# Editing a minibinder against a DUF302 domain-containing protein

The target is a DUF302 domain-containing protein from Nitratidesulfovibrio.

Target sequence: MIEARSGGVVCVTCQGTVPEVWERLLRTLDDMSVPVFCTVDHAANAERAGLRMPATRVVTFGNPAVGTLLMLEAASIAMDLPLRMLVREAEGVTVLSYARPEALAARHGIDPSFPPVEKVSTFMAGLAESVRTGR

Starting binder sequence: DDDDNEFVRLMDLMVDGITYELYRQGKTAYAYGADGKSYEFPFNPYLKPYLETPEDKELFKEVAQYYLKKAIDKARQ

Predicted structure:
Amino acid sequence: MIEARSGGVVCVTCQGTVPEVWERLLRTLDDMSVPVFCTVDHAANAERAGLRMPATRVVTFGNPAVGTLLMLEAASIAMDLPLRMLVREAEGVTVLSYARPEALAARHGIDPSFPPVEKVSTFMAGLAESVRTGR
Amino acid sequence: DDDDNEFVRLMDLMVDGITYELYRQGKTAYAYGADGKSYEFPFNPYLKPYLETPEDKELFKEVAQYYLKKAIDKARQ
């Protein structure tokens, strides 16, 4: 099930546990030769602070050429790059989320028809669908 | 990629079925159409046509066409 919340975040329910979906996401990015810049395990960080939370992982990734074209169009979008995808547990299911690229671009004054925005939008939707289903 | 005063041919573009020769001098791009019309628009000096992959080169062309389309639409106002 795909549910876009108003204003900017796409959420999809995925088949599999958080570890299974997470591994699938990383493998898919690798198969596509998309550079991964970093990952964050928020639940592990919470444990280091003596707190608990559901499984929550973020990966940052992107094509530097696309990112550069976006930042040259509006320098402030650098705050929101590289692109990110969130995988988390919510009430027994795995949810994958990302910022809707048109909304992200609009926050920085970039027309959603600017070709790098359209390219990212198509890419993120395709990635999310591939990861959601496993195939 | 540092010769800002030179008038440099970048590439050919296609917008609304018309072919344009695209040039750059400094911070300005110039597009000369096969229909005899011409347009100019701001050109970010860091935009370079020399990208690594065919896909990235094509994206640069699409961006240049986007800017040209904007200039054409503005001239029709």

The target's site has two parts. One is a helical stretch carrying Ala65, Val66, Thr68, Leu69, Leu72 and Glu73. The other runs from a loop bearing Asp111, Ser113 and Phe114 into a helix with Pro115, Pro116 and Lys119. The 77-residue binder initially rests helix 1 against target Leu72 and lays helix 2 across both parts.

All structures and outcomes here come from computational prediction, and real binding may differ.

## Trial 1: p.Asp56Gln and p.Tyr66His

With p.Asp56Gln and p.Tyr66His, both in binder helix 2, the design ranks lower. Asp56 hydrogen-bonds to target Asn63 and packs against Ala65, whereas Gln56 only grazes Ala65. The smaller His66 keeps target Phe114 and Pro115 but loses Ser113. Either loss could outweigh a new salt bridge between binder Glu62 and target Lys119.

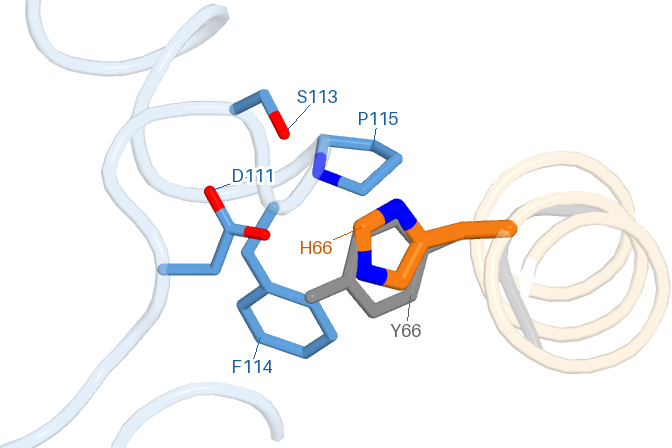
The p.Tyr66His edit beside target Asp111, Ser113, Phe114 and Pro115, with the old side chain gray, the new one orange and the target blue. Here and below, any dashes link polar atoms that lie close in one sampled model; some don't hold up in repeat predictions, and the text doesn't count them.

## Trial 2: p.Asp16Glu

The loop edit p.Asp16Glu is predicted to be tolerated, with no gain. Neither side chain holds a steady contact with the target, and the charge is conserved. The starting design remains the running best.

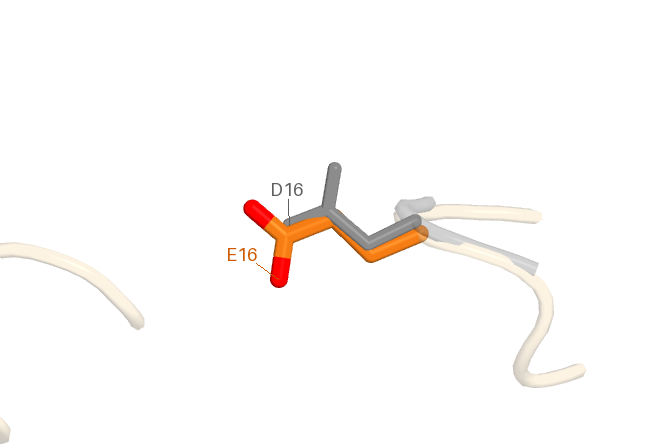
The p.Asp16Glu edit, with no target residue near enough to draw.

## Trial 3: p.Leu59Glu

In helix 2, p.Leu59Glu is predicted to strengthen binding. Leucine touches target Val66, Leu69, Pro115, Pro116 and Lys119. Glutamate keeps only Lys119, but adds a salt bridge to it.

Elsewhere, binder Tyr50 now packs on target Ala65 and Leu69 and hydrogen-bonds to the Ala65 backbone, while binder Asn44 and Asp56 loosen their contacts. The gain may come from the charge pair, from Tyr50 or from both. Glu59 enters the running best.

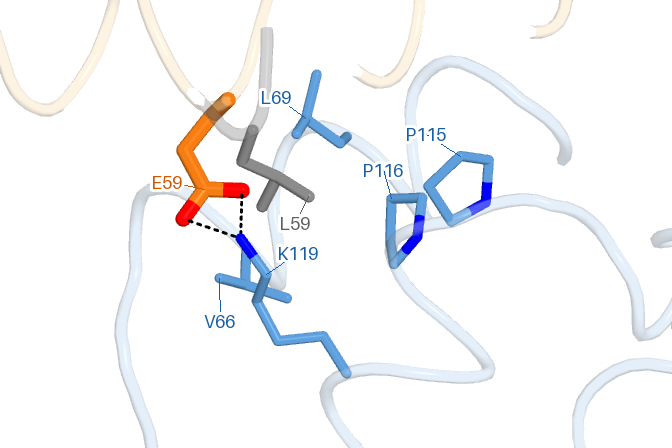
The p.Leu59Glu edit among target Val66, Leu69, Pro115, Pro116 and Lys119.

## Trial 4: p.Asn44Trp and p.Val63Thr

Combining p.Asn44Trp in a loop with p.Val63Thr in helix 2 is predicted to be severely damaging. No reliable bound arrangement emerges. In the running best, Asn44 skims target Leu72, and Val63 nestles against target Leu69, Phe114 and Pro116. Threonine may put a hydroxyl in that nonpolar patch, or the bulky tryptophan may not fit.

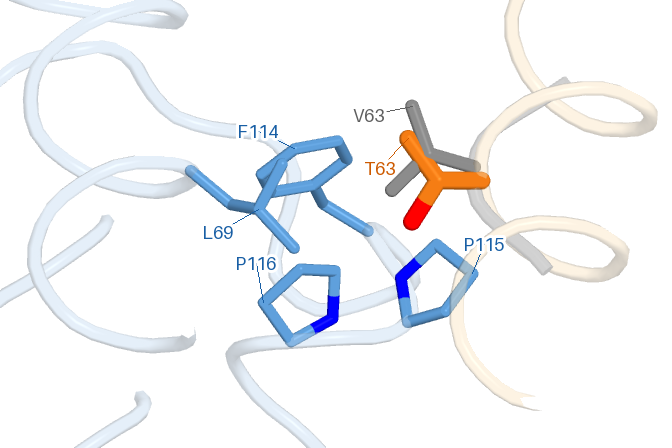
The p.Val63Thr edit with target Leu69, Phe114, Pro115 and Pro116.

## Trial 5: p.Leu47Met and p.Glu59Gln

The pair p.Leu47Met and p.Glu59Gln leaves the ranking about level. In helix 1, Leu47 packs on target Leu72, while Met47 only brushes Leu69 and Leu72. Neutral Gln59 gives up the salt bridge to target Lys119 and rests on Leu69. The bridge thus seems dispensable here, although the edits could offset each other. Neither is kept.

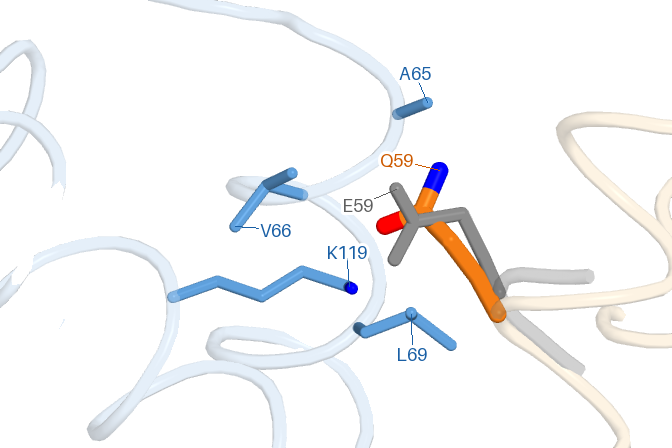
The p.Glu59Gln edit near target Ala65, Val66, Leu69 and Lys119.

## Trial 6: p.Val63Asn and p.Tyr67Leu

The design carrying p.Val63Asn and p.Tyr67Leu ranks far lower, and its placement on the target becomes uncertain. Asparagine brings a polar amide to valine's nonpolar patch. One turn along helix 2, Tyr67 packs on target Phe114 and hydrogen-bonds to Glu73, a bond that leucine's side chain cannot make. Either change could be responsible.

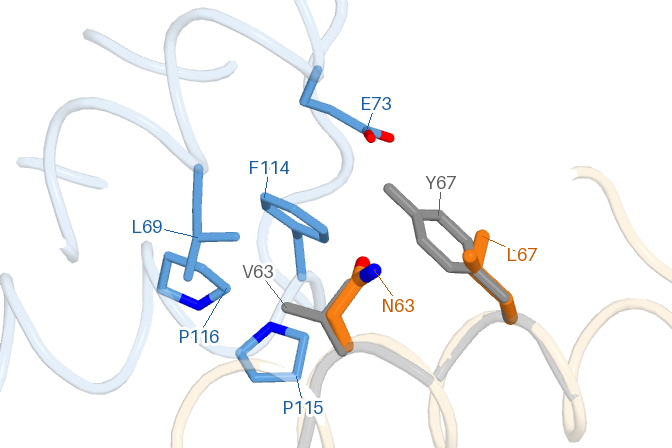
The p.Val63Asn and p.Tyr67Leu variant laid onto the earlier design's pose, with target Leu69, Glu73, Phe114 and Pro116.

## Trial 7: p.Leu47Asp and p.Val63Tyr

For p.Leu47Asp with p.Val63Tyr, the predicted effect is strongly negative, and no dependable complex is obtained. Aspartate replaces a hydrophobic partner of target Leu72 with a charge, and tyrosine may be too large for the space valine fills. Their effects cannot be separated.

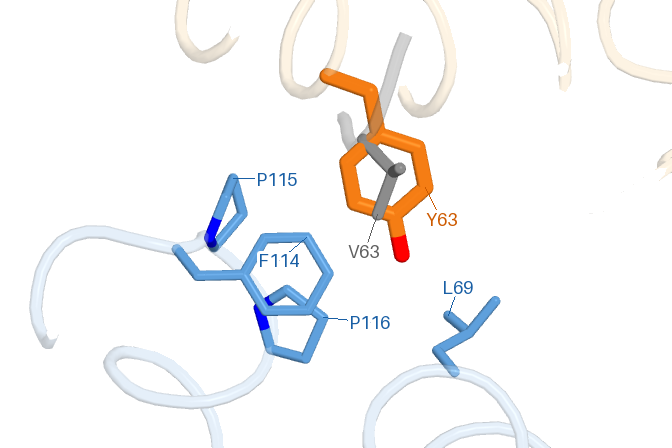
The p.Val63Tyr edit with target Leu69, Phe114, Pro115 and Pro116.

## Trial 8: p.Gln65Glu

Introducing p.Gln65Glu makes little predicted difference. Although this binder position lies in helix 2, neither residue steadily touches the target, which probably explains why the added charge is tolerated. The running best is unchanged.

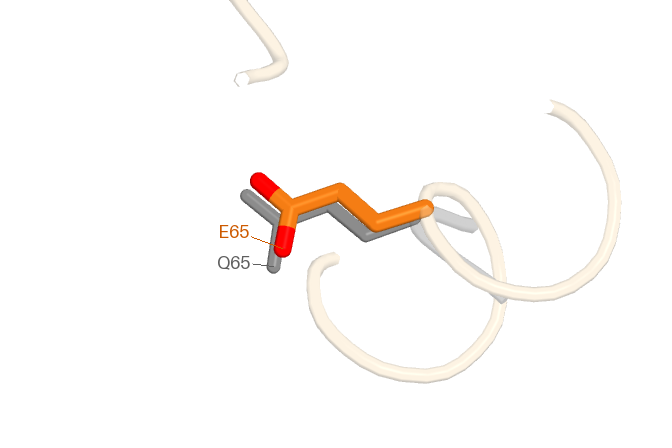
The p.Gln65Glu edit, with no target residue within drawing range.

## Trial 9: p.Glu62Pro

With p.Glu62Pro in helix 2, the modelled interface deteriorates sharply. Proline retains the contact with target Pro115 but cannot continue glutamate's salt bridge to Lys119. Packing also lapses between binder Tyr50 and target Thr68, binder Glu59 and target Lys119, and binder Val63 and target Leu69. Proline restricts the backbone and may shift the helix unfavorably among these particular neighbours.

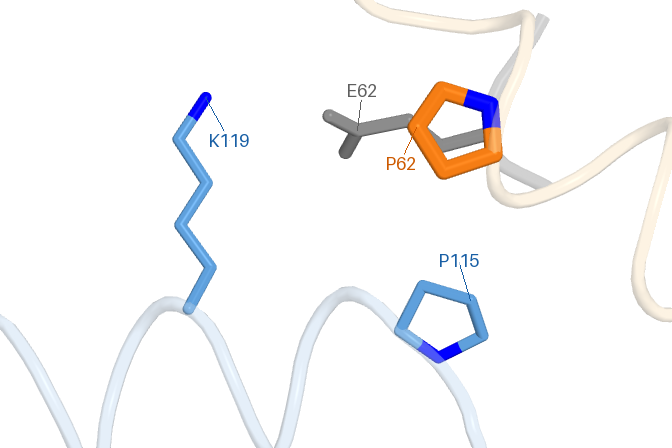
The p.Glu62Pro edit beside target Pro115 and Lys119.

## Trial 10: p.Asp56Leu

The helix 2 edit p.Asp56Leu is predicted to be advantageous. Both residues make only glancing contact with target Ala65, so the contacts do not explain the gain. Leucine's greater preference for helices is one possibility. Leu56 joins Glu59 in the running best.

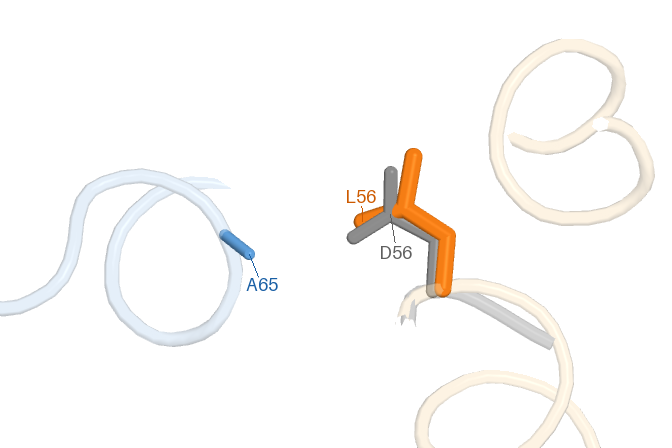
The p.Asp56Leu edit near target Ala65.

## Trial 11: p.Tyr46Phe

After p.Tyr46Phe in helix 1, the design ranks about the same. Both rings pack on target Leu72, suggesting that the hydroxyl contributes little. Tyr46 stays.

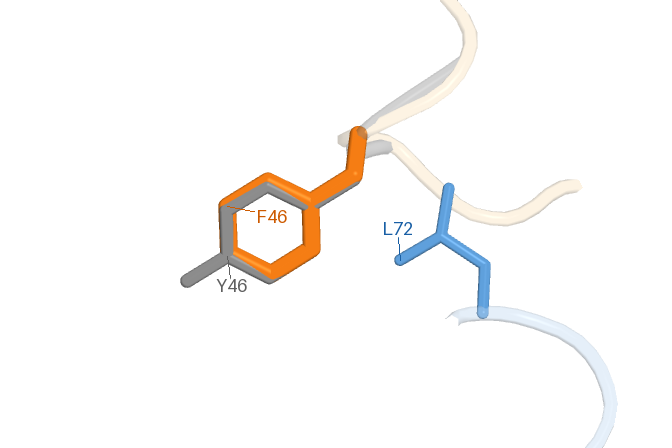
The p.Tyr46Phe edit beside target Leu72.

## Trial 12: p.Tyr50Gln

Also in helix 1, p.Tyr50Gln is predicted to weaken binding greatly. Tyrosine covers target Ala65, Thr68 and Leu69 and hydrogen-bonds to the Ala65 backbone. Glutamine scarcely reaches Thr68.

Binder Asn44 and Leu56 gain packing on target Leu72 and Leu69, respectively. However, binder Val63 loses target Leu69, Tyr66 loses Ser113, and Lys70 loses its salt bridge to Asp111. The ring appears to help seat the whole binder.

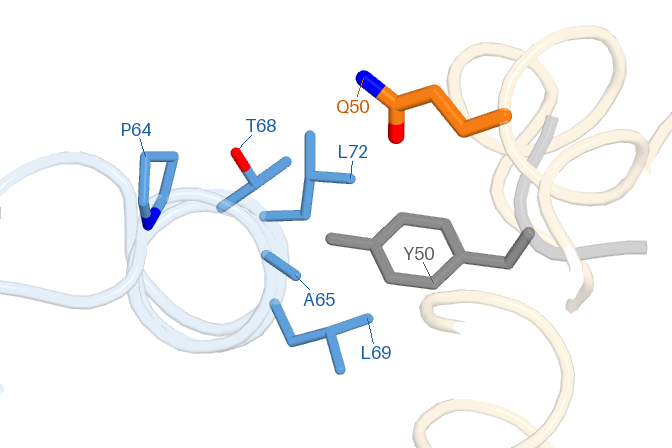
The p.Tyr50Gln edit with target Pro64, Ala65, Thr68, Leu69 and Leu72.

## Trial 13: p.Asn44Met

The loop variant p.Asn44Met ranks lower. Methionine packs on target Leu72, which asparagine hardly touches, so the contacts do not account for the decline. Asparagine may suit the loop's shape better. An added hydrophobic contact does not guarantee a better design.

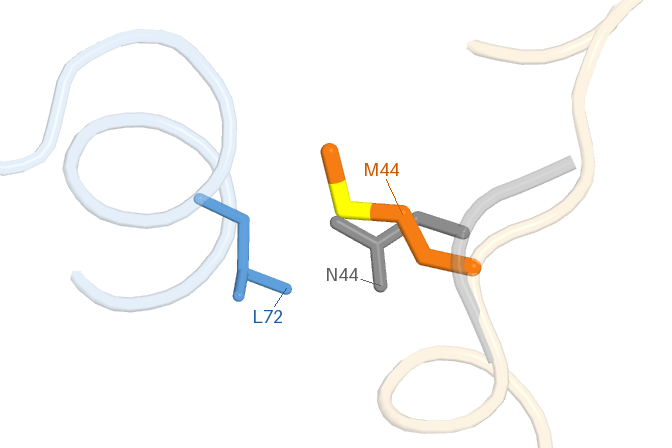
The p.Asn44Met edit beside target Leu72.

## Trial 14: p.Leu47Arg and p.Tyr66Met

Together, p.Leu47Arg and p.Tyr66Met have a large negative predicted effect, leaving the binder without a well-defined position. Arginine puts a charge where leucine meets target Leu72. Methionine removes the flat ring that covers target Ser113, Phe114 and Pro115. Both helices are altered, so neither edit can be singled out.

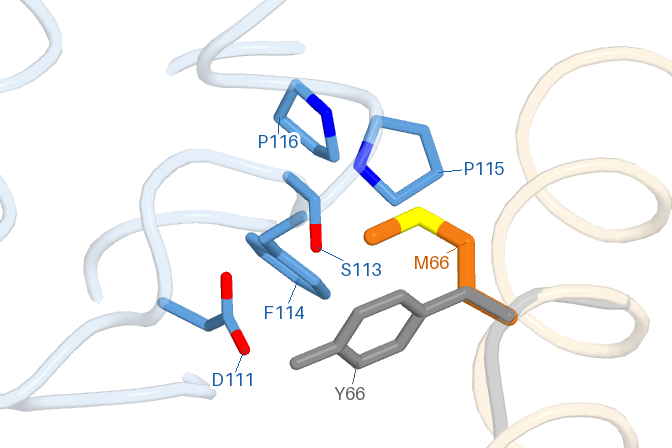
The p.Tyr66Met edit laid onto the earlier design's pose, with target Asp111, Ser113, Phe114, Pro115 and Pro116.

## Trial 15: p.Glu59Leu and p.Glu62Pro

With p.Glu59Leu and p.Glu62Pro in helix 2, the modelled interface improves. Both salt bridges to target Lys119 disappear. The restored Leu59 packs on target Ala65, Val66 and Lys119, while Pro62 keeps the contact with target Pro115.

Proline fares badly in trial 9, where the binder has Asp56 and Glu59. Here both are leucines, and their nonpolar surface may suit the helix geometry that proline imposes. The gain belongs to the pair of edits in this background, and both enter the running best.

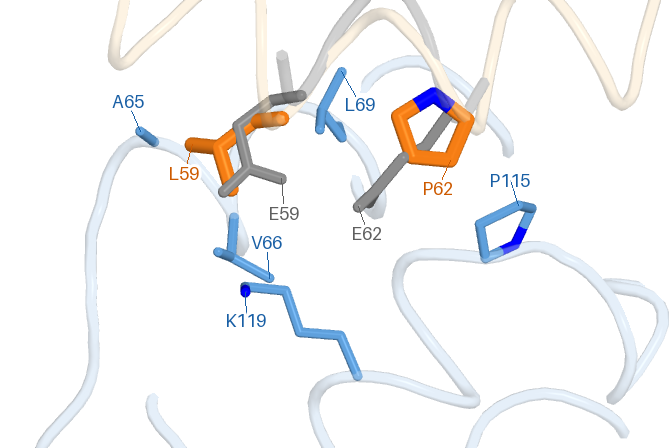
The p.Glu59Leu and p.Glu62Pro edits with target Ala65, Val66, Leu69, Pro115 and Lys119.

## Trial 16: p.Leu47Phe and p.Val63Glu

The combination of p.Leu47Phe and p.Val63Glu ranks much lower. Phe47 keeps target Leu72 and adds Leu69. Glu63 retains only target Phe114 of valine's partners and brings its negative charge close to target Glu73. Repulsion and lost packing are plausible causes, though phenylalanine's share is unknown.

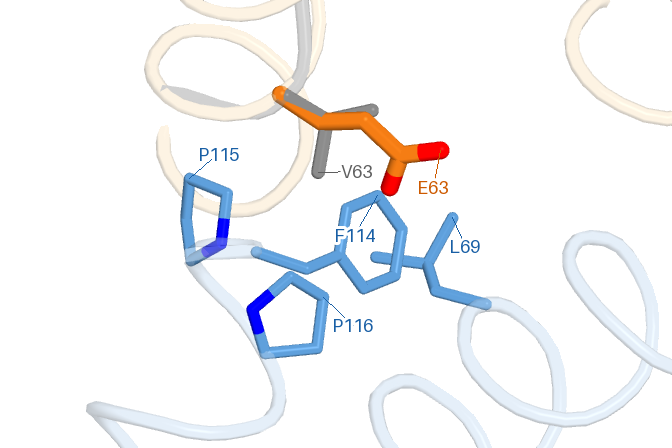
The p.Val63Glu edit with target Leu69, Phe114, Pro115 and Pro116.

## Trial 17: p.Tyr46Thr

In helix 1, p.Tyr46Thr is predicted to weaken binding. Threonine still packs on target Leu72, so no lost partner explains the result. Its short, branched side chain offers less nonpolar surface and is less suited to a helix, and either could matter.

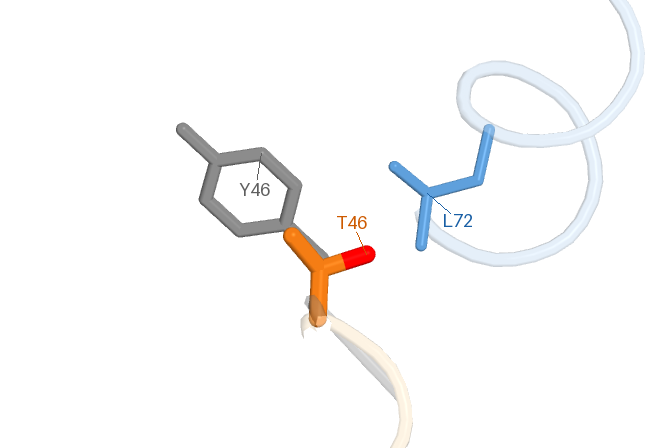
The p.Tyr46Thr edit next to target Leu72.

## Trial 18: p.Tyr50Phe

The predicted effect of p.Tyr50Phe is roughly neutral. Phenylalanine loses the hydrogen bond to the target Ala65 backbone but still covers Ala65, Thr68 and Leu69. Binder Leu59 also loses contact with Ala65. Set beside the glutamine result, this suggests that the ring matters more than the hydroxyl. Tyr50 is retained.

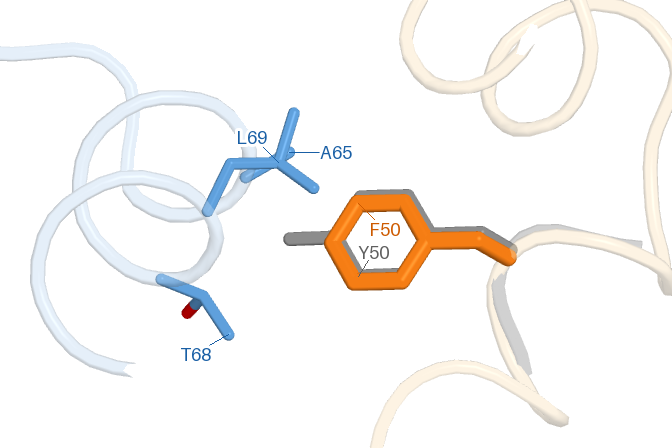
The p.Tyr50Phe edit against target Ala65, Thr68 and Leu69.

## Trial 19: p.Tyr46Leu

The edit p.Tyr46Leu is predicted to be tolerated without improving the design, and it is not adopted. Leucine packs on target Leu72, as tyrosine does. Given the phenylalanine and threonine results, this position seems to need hydrophobic bulk, whether aromatic or not.

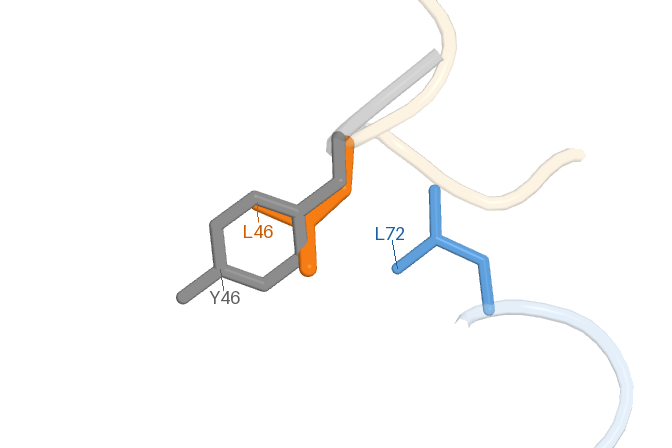
The p.Tyr46Leu edit alongside target Leu72.

## The overall best design

The design from trial 15 is the overall best: DDDDNEFVRLMDLMVDGITYELYRQGKTAYAYGADGKSYEFPFNPYLKPYLETPELKELFKPVAQYYLKKAIDKARQ

It ranks far higher than the start, with a confidently predicted interface. Because position 59 returns to leucine, the only net edits are p.Asp56Leu and p.Glu62Pro.

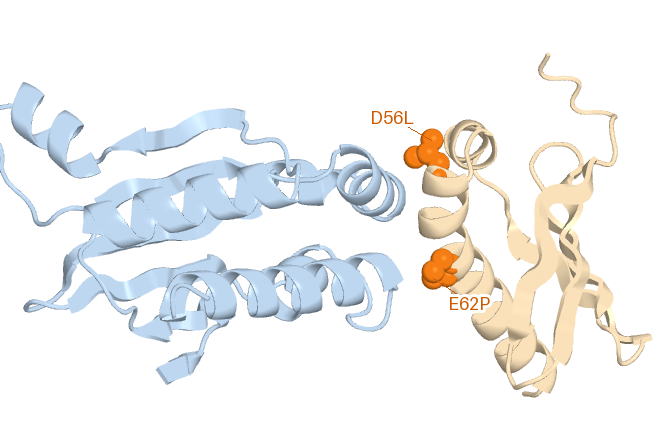
The whole final complex, with the target pale blue, the binder pale orange and side chains that differ from the start as orange spheres.

## What this target wants from a binder

The predictions favor a largely nonpolar face spread over two helices. On helix 1, binder position 50 prefers an aromatic ring over target Ala65, Thr68 and Leu69. Positions 46 and 47 cover target Leu72, with tyrosine, phenylalanine or leucine at 46 and leucine as the best-supported choice at 47.

On helix 2, they favor compact, hydrophobic Val63 against target Leu69, Phe114 and Pro116. Tyr66 covers target Ser113 to Pro115, and Tyr67 meets target Phe114 and Glu73. Every replacement at these three positions ranks lower, though always alongside a second edit. Leu56, Leu59 and Pro62 are favored as a set, which needs no salt bridge to target Lys119.

The predictions argue against glutamine at binder position 50, threonine at 46, methionine at 44, and Pro62 alongside Asp56 and Glu59. On the less direct evidence of paired edits, they also disfavor a charge at 47 and polar, charged or bulky side chains at 63.